An antibody Fv against a trypanosomatid ubiquitin-like domain

A glutamate at the end of a helix marked the middle of this site, on a ubiquitin-like domain-containing protein from Trypanosomatidae. The binder was an antibody Fv, numbered sequentially along each chain. All structures and outcomes here were model predictions, and experiments might show otherwise.

Target: MTFSFSVISTTGQRISIAVLGPDNTVGDIKAKLEETEGIPQKMIMLVHSGRKLEDDATLEQCNIHAGVTINMVLALRAGH

Starting Fv: VH: EVQLQQSGTVLARPGTSVKMSCKASGYVFTDNQIHWVKQRPGQGLEWIGSINPENGETNYKQKFKGKAKLTAVTSASTAYMEVNSLTNEDSAVYYCTRAGALGGFVYWGQGTLVTVSA VL: DIQMTQTTSSLSASLGDRVTIGCRASQDVGYYVNWYQQKPDGAVRLLIYYAEYLRSGVPSRFSGSGSGTHFSLTISNLEQEDIGTYFCHQAFSSVQTFGSGTKLEIK

Predicted starting complex, target first:
Amino acid sequence: MTFSFSVISTTGQRISIAVLGPDNTVGDIKAKLEETEGIPQKMIMLVHSGRKLEDDATLEQCNIHAGVTINMVLALRAGH
Amino acid sequence: EVQLQQSGTVLARPGTSVKMSCKASGYVFTDNQIHWVKQRPGQGLEWIGSINPENGETNYKQKFKGKAKLTAVTSASTAYMEVNSLTNEDSAVYYCTRAGALGGFVYWGQGTLVTVSA
Amino acid sequence: DIQMTQTTSSLSASLGDRVTIGCRASQDVGYYVNWYQQKPDGAVRLLIYYAEYLRSGVPSRFSGSGSGTHFSLTISNLEQEDIGTYFCHQAFSSVQTFGSGTKLEIK
């Protein structure tokens, strides 16, 4: 059974994410977002409880439980 | 897996209307906009408009305002497009497609063929 | 509306060739240009998004570049399966547009 939570962007778009469980990593979430939303992983910054999440951290280590909402910030190119 | 399944081929008379569907599965339907694209035989892709299924907000290319009507039924995970006052110029394949966060059309339906003939 | 111009309407090339398809926007669209492949059977897929990023599952011989008003799609080491029509698309404006397409044939 999938483990589900939400990601919300700064524009207010809510994106529902399902993974296998709390041992999945933040990197796994970014890969899922890249696949389903067409966003390069390197542009994705995930924030929870005021902290930037590191790719190798597990969802459990980040206190991300089923039904939680975390923030996504896109690092779009500003210049050349 | 994300899929957009479109309704079947339509043979229509001039002056009538057609309503076609685009059923989404494999994701939460209200998370992303649905866009519609027209392609006449031997021609390129032409953007028609978009709908946000969460709130029903639409955008249309000017030439399709009043010609096409986009709706969405969230309980059925289905987007609809109605094209009215059909003429031969409306004979085309119509695609639905789901936009991603940067605006790329990440998933496409298989298309609905509409043929308008007397 | 923002016009997207693909000046080459058709292109004939040999297996193994490197081909480049250009696209110009009538105004600055930043990096919000995407490229699609339409197979002869009508199936459409996203190849490149945000000017340069490869969609998952798309072969690495495809690449995109550009910003502002000038964009290109390059196919290296052309293969038989690359037959089809290629479209650029701007997603900068709420009213979106495609280029007219470039049909690729193998000699």

That glutamate, target Glu37, initially met heavy-chain Asn32, Arg98 and Ala101. The heavy chain also reached the strand around target Ser16, while the light chain covered target Glu35, Gly38 to Pro40, Met43 and Arg77. Each design was built on, and compared with, the best so far, the incumbent.

Isoleucine in place of heavy-chain Val106 gave a better predicted binder. The CDR-H3 valine had only grazed target Glu35 to Gly38, whereas isoleucine packed against Glu37, its extra carbon probably closing a gap. Although heavy-chain Leu102 slipped off target Ile39, this design became the incumbent.

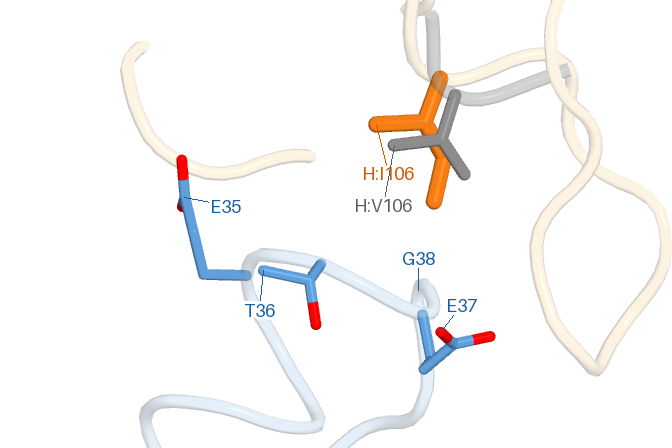
Isoleucine (orange) in place of heavy-chain Val106 (gray), with target Glu35 to Gly38 (blue). In every panel, a dashed line is a polar contact in that particular model; some don't hold up in repeat predictions, and the text doesn't count them.

With threonine in place of heavy-chain Gly100 and arginine in place of light-chain Tyr31, the computed outcome was a large loss. The glycine had lain just beside target Glu37, and the tyrosine against target Arg77. No reliable pose emerged, so crowding in CDR-H3 and repulsion from Arg77 were only possibilities.

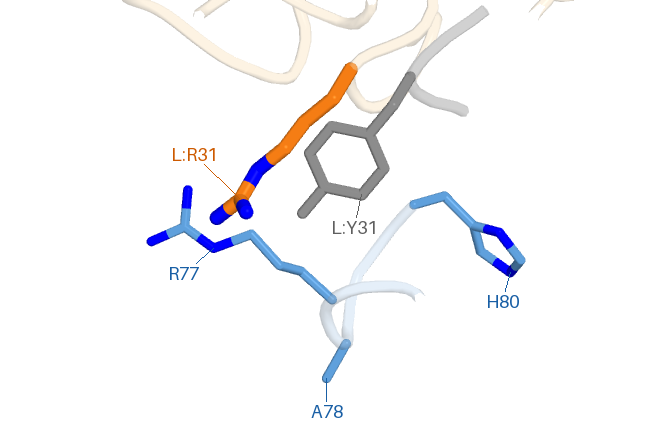
Arginine in place of light-chain Tyr31, with target Arg77, Ala78 and His80.

The prediction for tyrosine in place of heavy-chain Asn32 was a steep drop in binding. Tyrosine kept the asparagine's hydrogen bond to target Glu37 and added contact with target Gln13, but heavy-chain Val28 and Asp31 lost hold of target Ser16. The bulky ring seemed to push CDR-H1 off the strand.

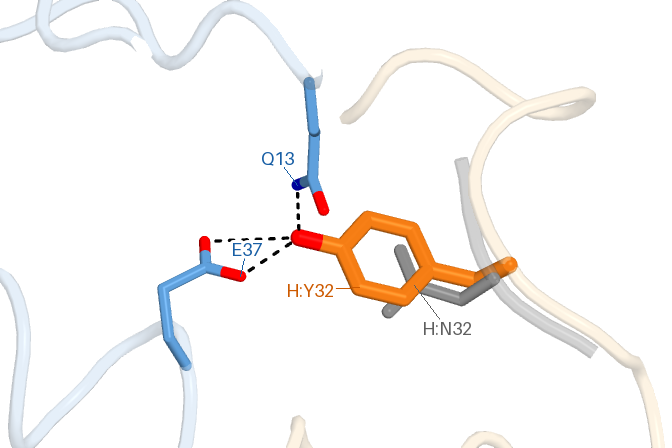
Tyrosine in place of heavy-chain Asn32, with target Gln13 and Glu37, the old binder laid onto the new pose.

With glutamate in place of light-chain Tyr49, the modelled grip was far looser. This framework tyrosine had covered target Gly38, Ile39 and Pro40, and the variant found no dependable pose. A carboxylate was presumably a poor cover for a nonpolar loop next to acidic residues.

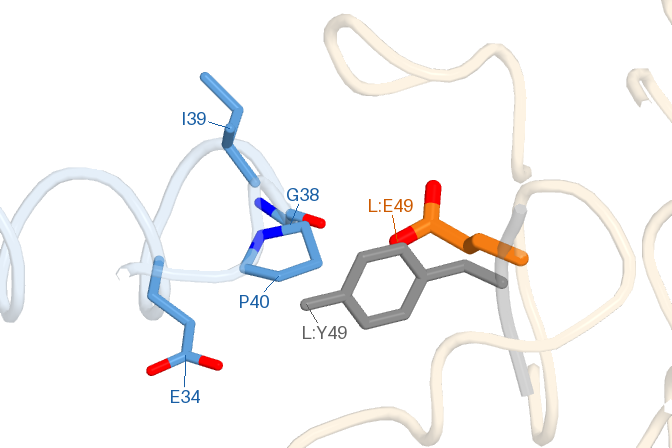
Glutamate in place of light-chain Tyr49, with target Glu34 and Gly38 to Pro40.

Leucine in place of light-chain Tyr31 likely left complex formation about the same. It packed against target Arg77 as the tyrosine had, suggesting that an aliphatic side chain could replace the ring. The incumbent stayed.

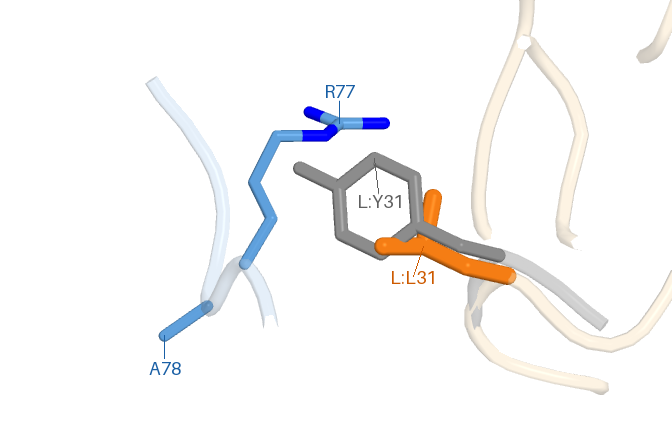
Leucine in place of light-chain Tyr31, with target Arg77 and Ala78.

Arginine in place of light-chain Asp28 neither helped nor hurt predicted binding appreciably. The CDR-L1 aspartate had made no lasting contact, while arginine packed on target His80 and hydrogen-bonded to its backbone. Holding a possibly mobile chain end may have been worth little, and the mutation was not kept.

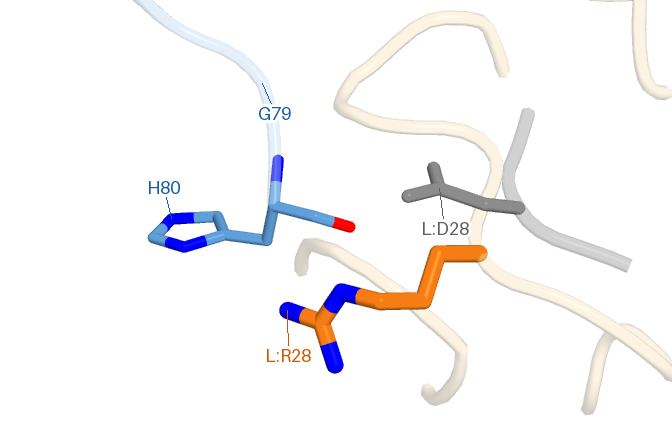
Arginine in place of light-chain Asp28, with target Gly79 and His80.

Arginine in place of light-chain Tyr31, together with tryptophan in place of light-chain Tyr49, gave a far worse predicted binder. Arginine still packed on target Arg77 but brought like charges together. Tryptophan covered target Gly38 to Pro40 and reached Leu76, while heavy-chain Ala101 lost its main-chain pairing with target Glu37 and its packing on Ile39. Repulsion, bulk or both could have been responsible.

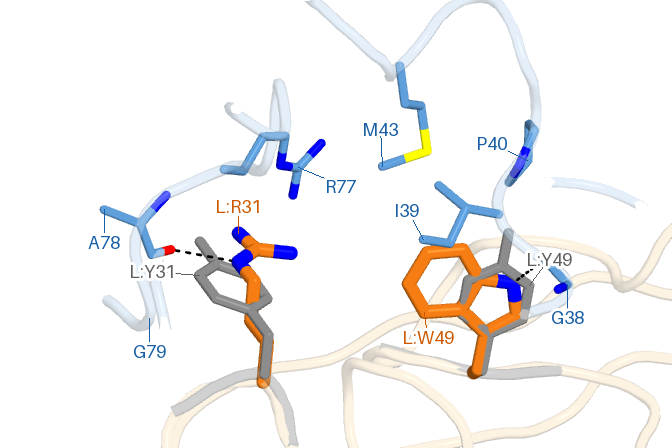
Tryptophan and arginine in place of light-chain Tyr49 and Tyr31, with target Gly38 to Pro40 and Arg77, the old binder laid onto the new pose.

The computed outcome of arginine in place of heavy-chain Gly100 was a severe loss. Although the glycine had skirted target Glu37, a potential salt-bridge partner, no credible pose formed. Considered alongside the earlier threonine design, this suggested that the loop needed glycine's small size or flexibility.

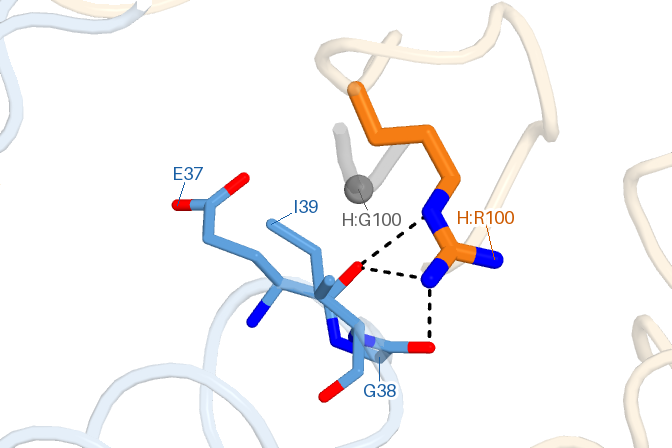
Arginine in place of heavy-chain Gly100, with target Glu37 to Ile39.

For arginine in place of heavy-chain Leu102 with tyrosine in place of light-chain Glu52, the prediction was much weaker binding. The leucine had hovered over a largely nonpolar patch including target Ile39, Met43, Leu74 and Leu76, and the glutamate had formed a salt bridge with target Arg77. Burying a charge or losing that bridge might have been costly, but no trustworthy pose was available to judge.

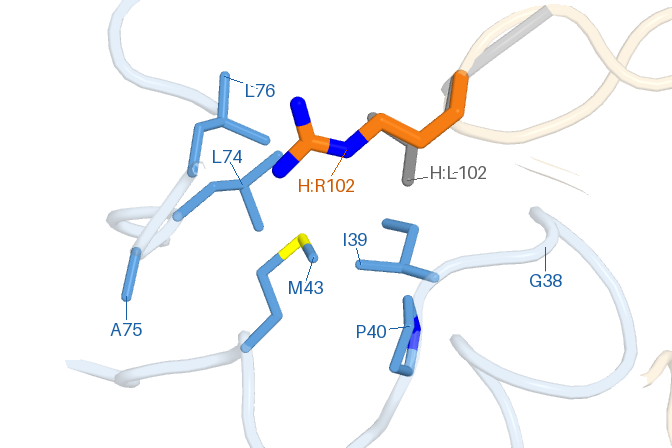
Arginine in place of heavy-chain Leu102, with target Ile39, Met43, Leu74 and Leu76, the variant laid onto the earlier pose.

With asparagine in place of light-chain Tyr32, the modelled grip was looser. The tyrosine had only brushed target Leu76 and His80, and asparagine made no steady contact. So small a change in contacts hardly explained the result, though the ring may have supported neighbouring loops.

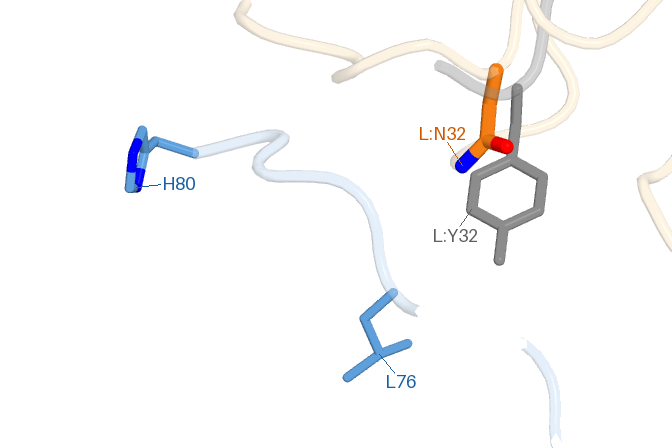
Asparagine in place of light-chain Tyr32, with target Leu76 and His80.

Tyrosine in place of light-chain Arg55 was predicted to disfavor complex formation strongly. It still packed on target Glu35 and bonded to its backbone, but lost the arginine's salt bridge there and its bond to the target Glu34 backbone. Heavy-chain contacts with target Ser16 also thinned. Positive charge apparently suited this acidic helix.

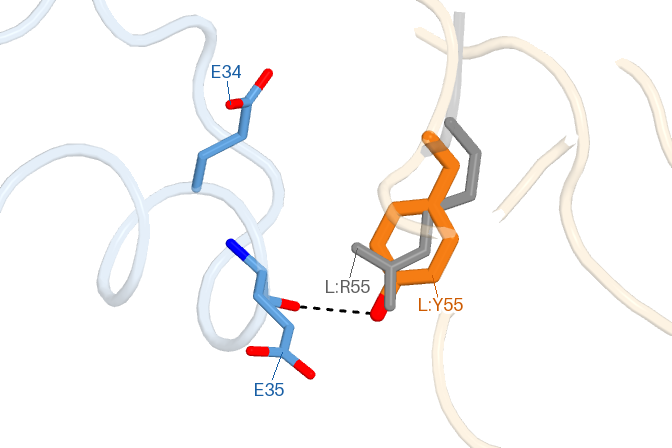
Tyrosine in place of light-chain Arg55, with target Glu34 and Glu35.

Isoleucine in place of light-chain Tyr53 hurt predicted binding badly. The CDR-L2 tyrosine had lain across target Pro40, Lys42 and Met43, whereas isoleucine met target Leu74 in a shifted pose. Heavy-chain Asn32 lost its bond to target Glu37, and heavy-chain Ala101 its main-chain pairing. The flat ring had probably helped position the whole Fv.

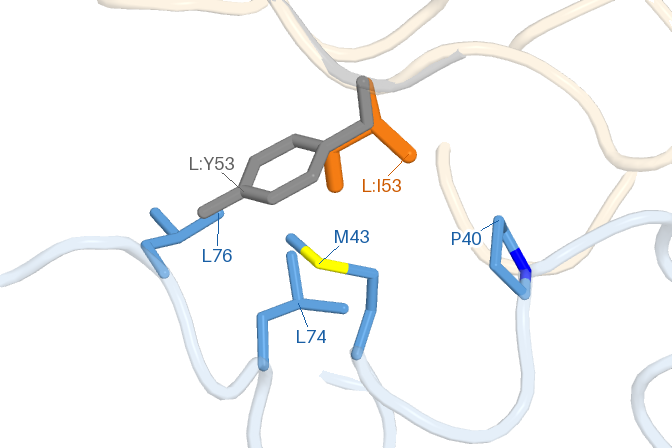
Isoleucine in place of light-chain Tyr53, with target Pro40, Met43 and Leu74, the old binder laid onto the new pose.

Glutamine in place of heavy-chain Arg98, with methionine in place of heavy-chain Leu102, gave a worse predicted binder. Glutamine gave up the arginine's salt bridge with target Glu37 and its bond to the target Thr36 backbone. Methionine packed on target Ile39 and Leu76, which leucine had only skimmed. The lost polar contacts were a plausible cause, but neither mutation was tested alone.

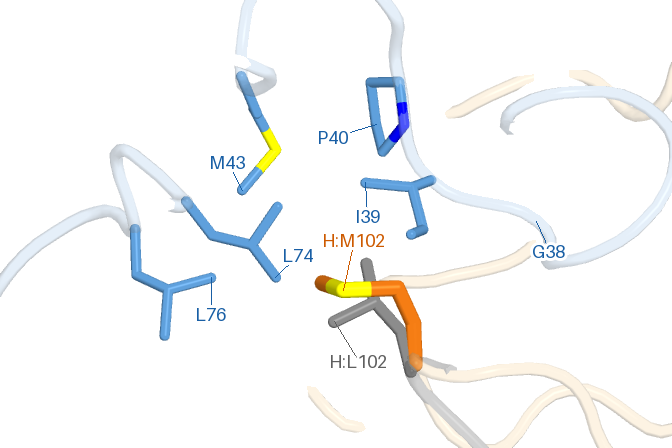
Methionine in place of heavy-chain Leu102, with target Ile39, Met43 and Leu76.

The computed outcome of glutamate in place of heavy-chain Asp31 was an improvement. It preserved the hydrogen bonds to target Gln13 and Ser16 and extended its packing from target Ile15 to Arg14 and Ser16. The longer side chain seemed to fit the strand better, even though heavy-chain Val28 lost contact. This design became the incumbent.

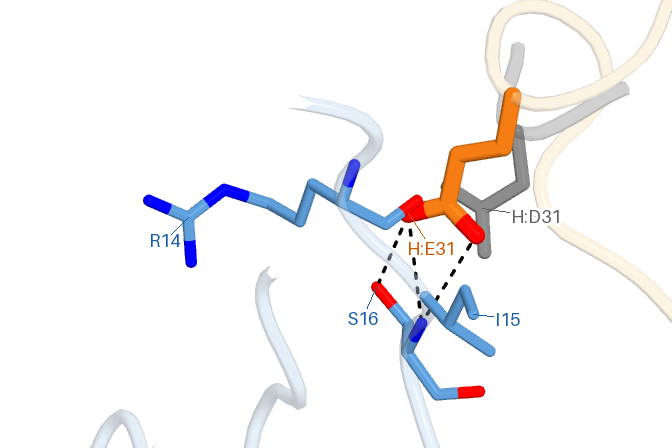
Glutamate in place of heavy-chain Asp31, with target Arg14 to Ser16.

For alanine in place of heavy-chain Gly104 with asparagine in place of light-chain Gln96, the prediction was a gain. Neither position steadily touched the target before or after. Elsewhere, heavy-chain Ala101 regained a hydrogen bond to target Glu37, and light-chain Tyr49 bonded to target Glu34 as light-chain Arg55 released it. The effect was presumably indirect, perhaps through loop shape, and could not be assigned to either mutation. Both were kept.

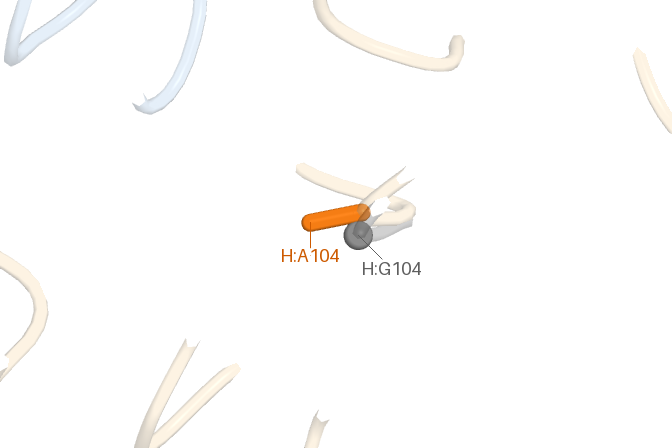
Alanine in place of heavy-chain Gly104, with no target residue near enough to draw.

That design was the best overall, carrying heavy-chain Glu31, Ala104 and Ile106 and light-chain Asn96. It was predicted to bind far better than the starting Fv, with a confidently modelled interface.

Final Fv: VH: EVQLQQSGTVLARPGTSVKMSCKASGYVFTENQIHWVKQRPGQGLEWIGSINPENGETNYKQKFKGKAKLTAVTSASTAYMEVNSLTNEDSAVYYCTRAGALGAFIYWGQGTLVTVSA VL: DIQMTQTTSSLSASLGDRVTIGCRASQDVGYYVNWYQQKPDGAVRLLIYYAEYLRSGVPSRFSGSGSGTHFSLTISNLEQEDIGTYFCHQAFSSVNTFGSGTKLEIK

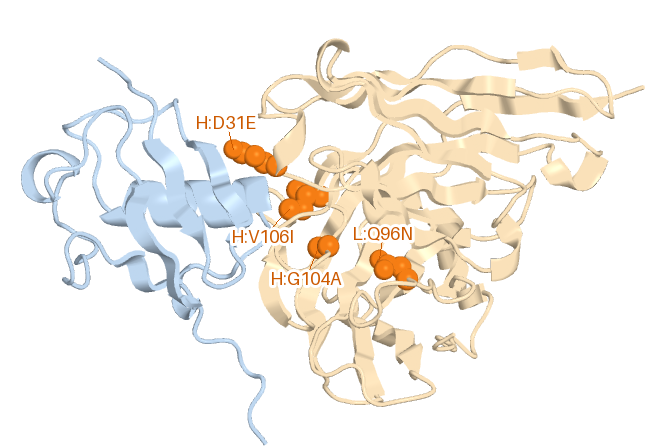
The final complex, target pale blue and binder pale orange, with changed side chains as orange spheres.

The predictions favored a binder that surrounded target Glu37 with a compact hydrogen-bonding side chain at heavy-chain 32, the backbone of heavy-chain Ala101 and isoleucine at heavy-chain 106, while glutamate at heavy-chain 31 held the strand. They favored tyrosines at light-chain 49 and 53 over the surface from target Gly38 to Met43, and another at light-chain 32. Arginines at light-chain 55 and, less certainly, heavy-chain 98 suited the acidic helix, though the final model showed only their bonds to its backbone. Beside target Arg77, tyrosine or leucine served at light-chain 31, with glutamate at light-chain 52 supplying a salt bridge.

The predictions argued against bulk at heavy-chain 32 or 100 and a carboxylate at light-chain 49. On the weaker evidence of paired mutations, they also discouraged positive charge beside target Arg77 or over the nonpolar patch beneath heavy-chain Leu102.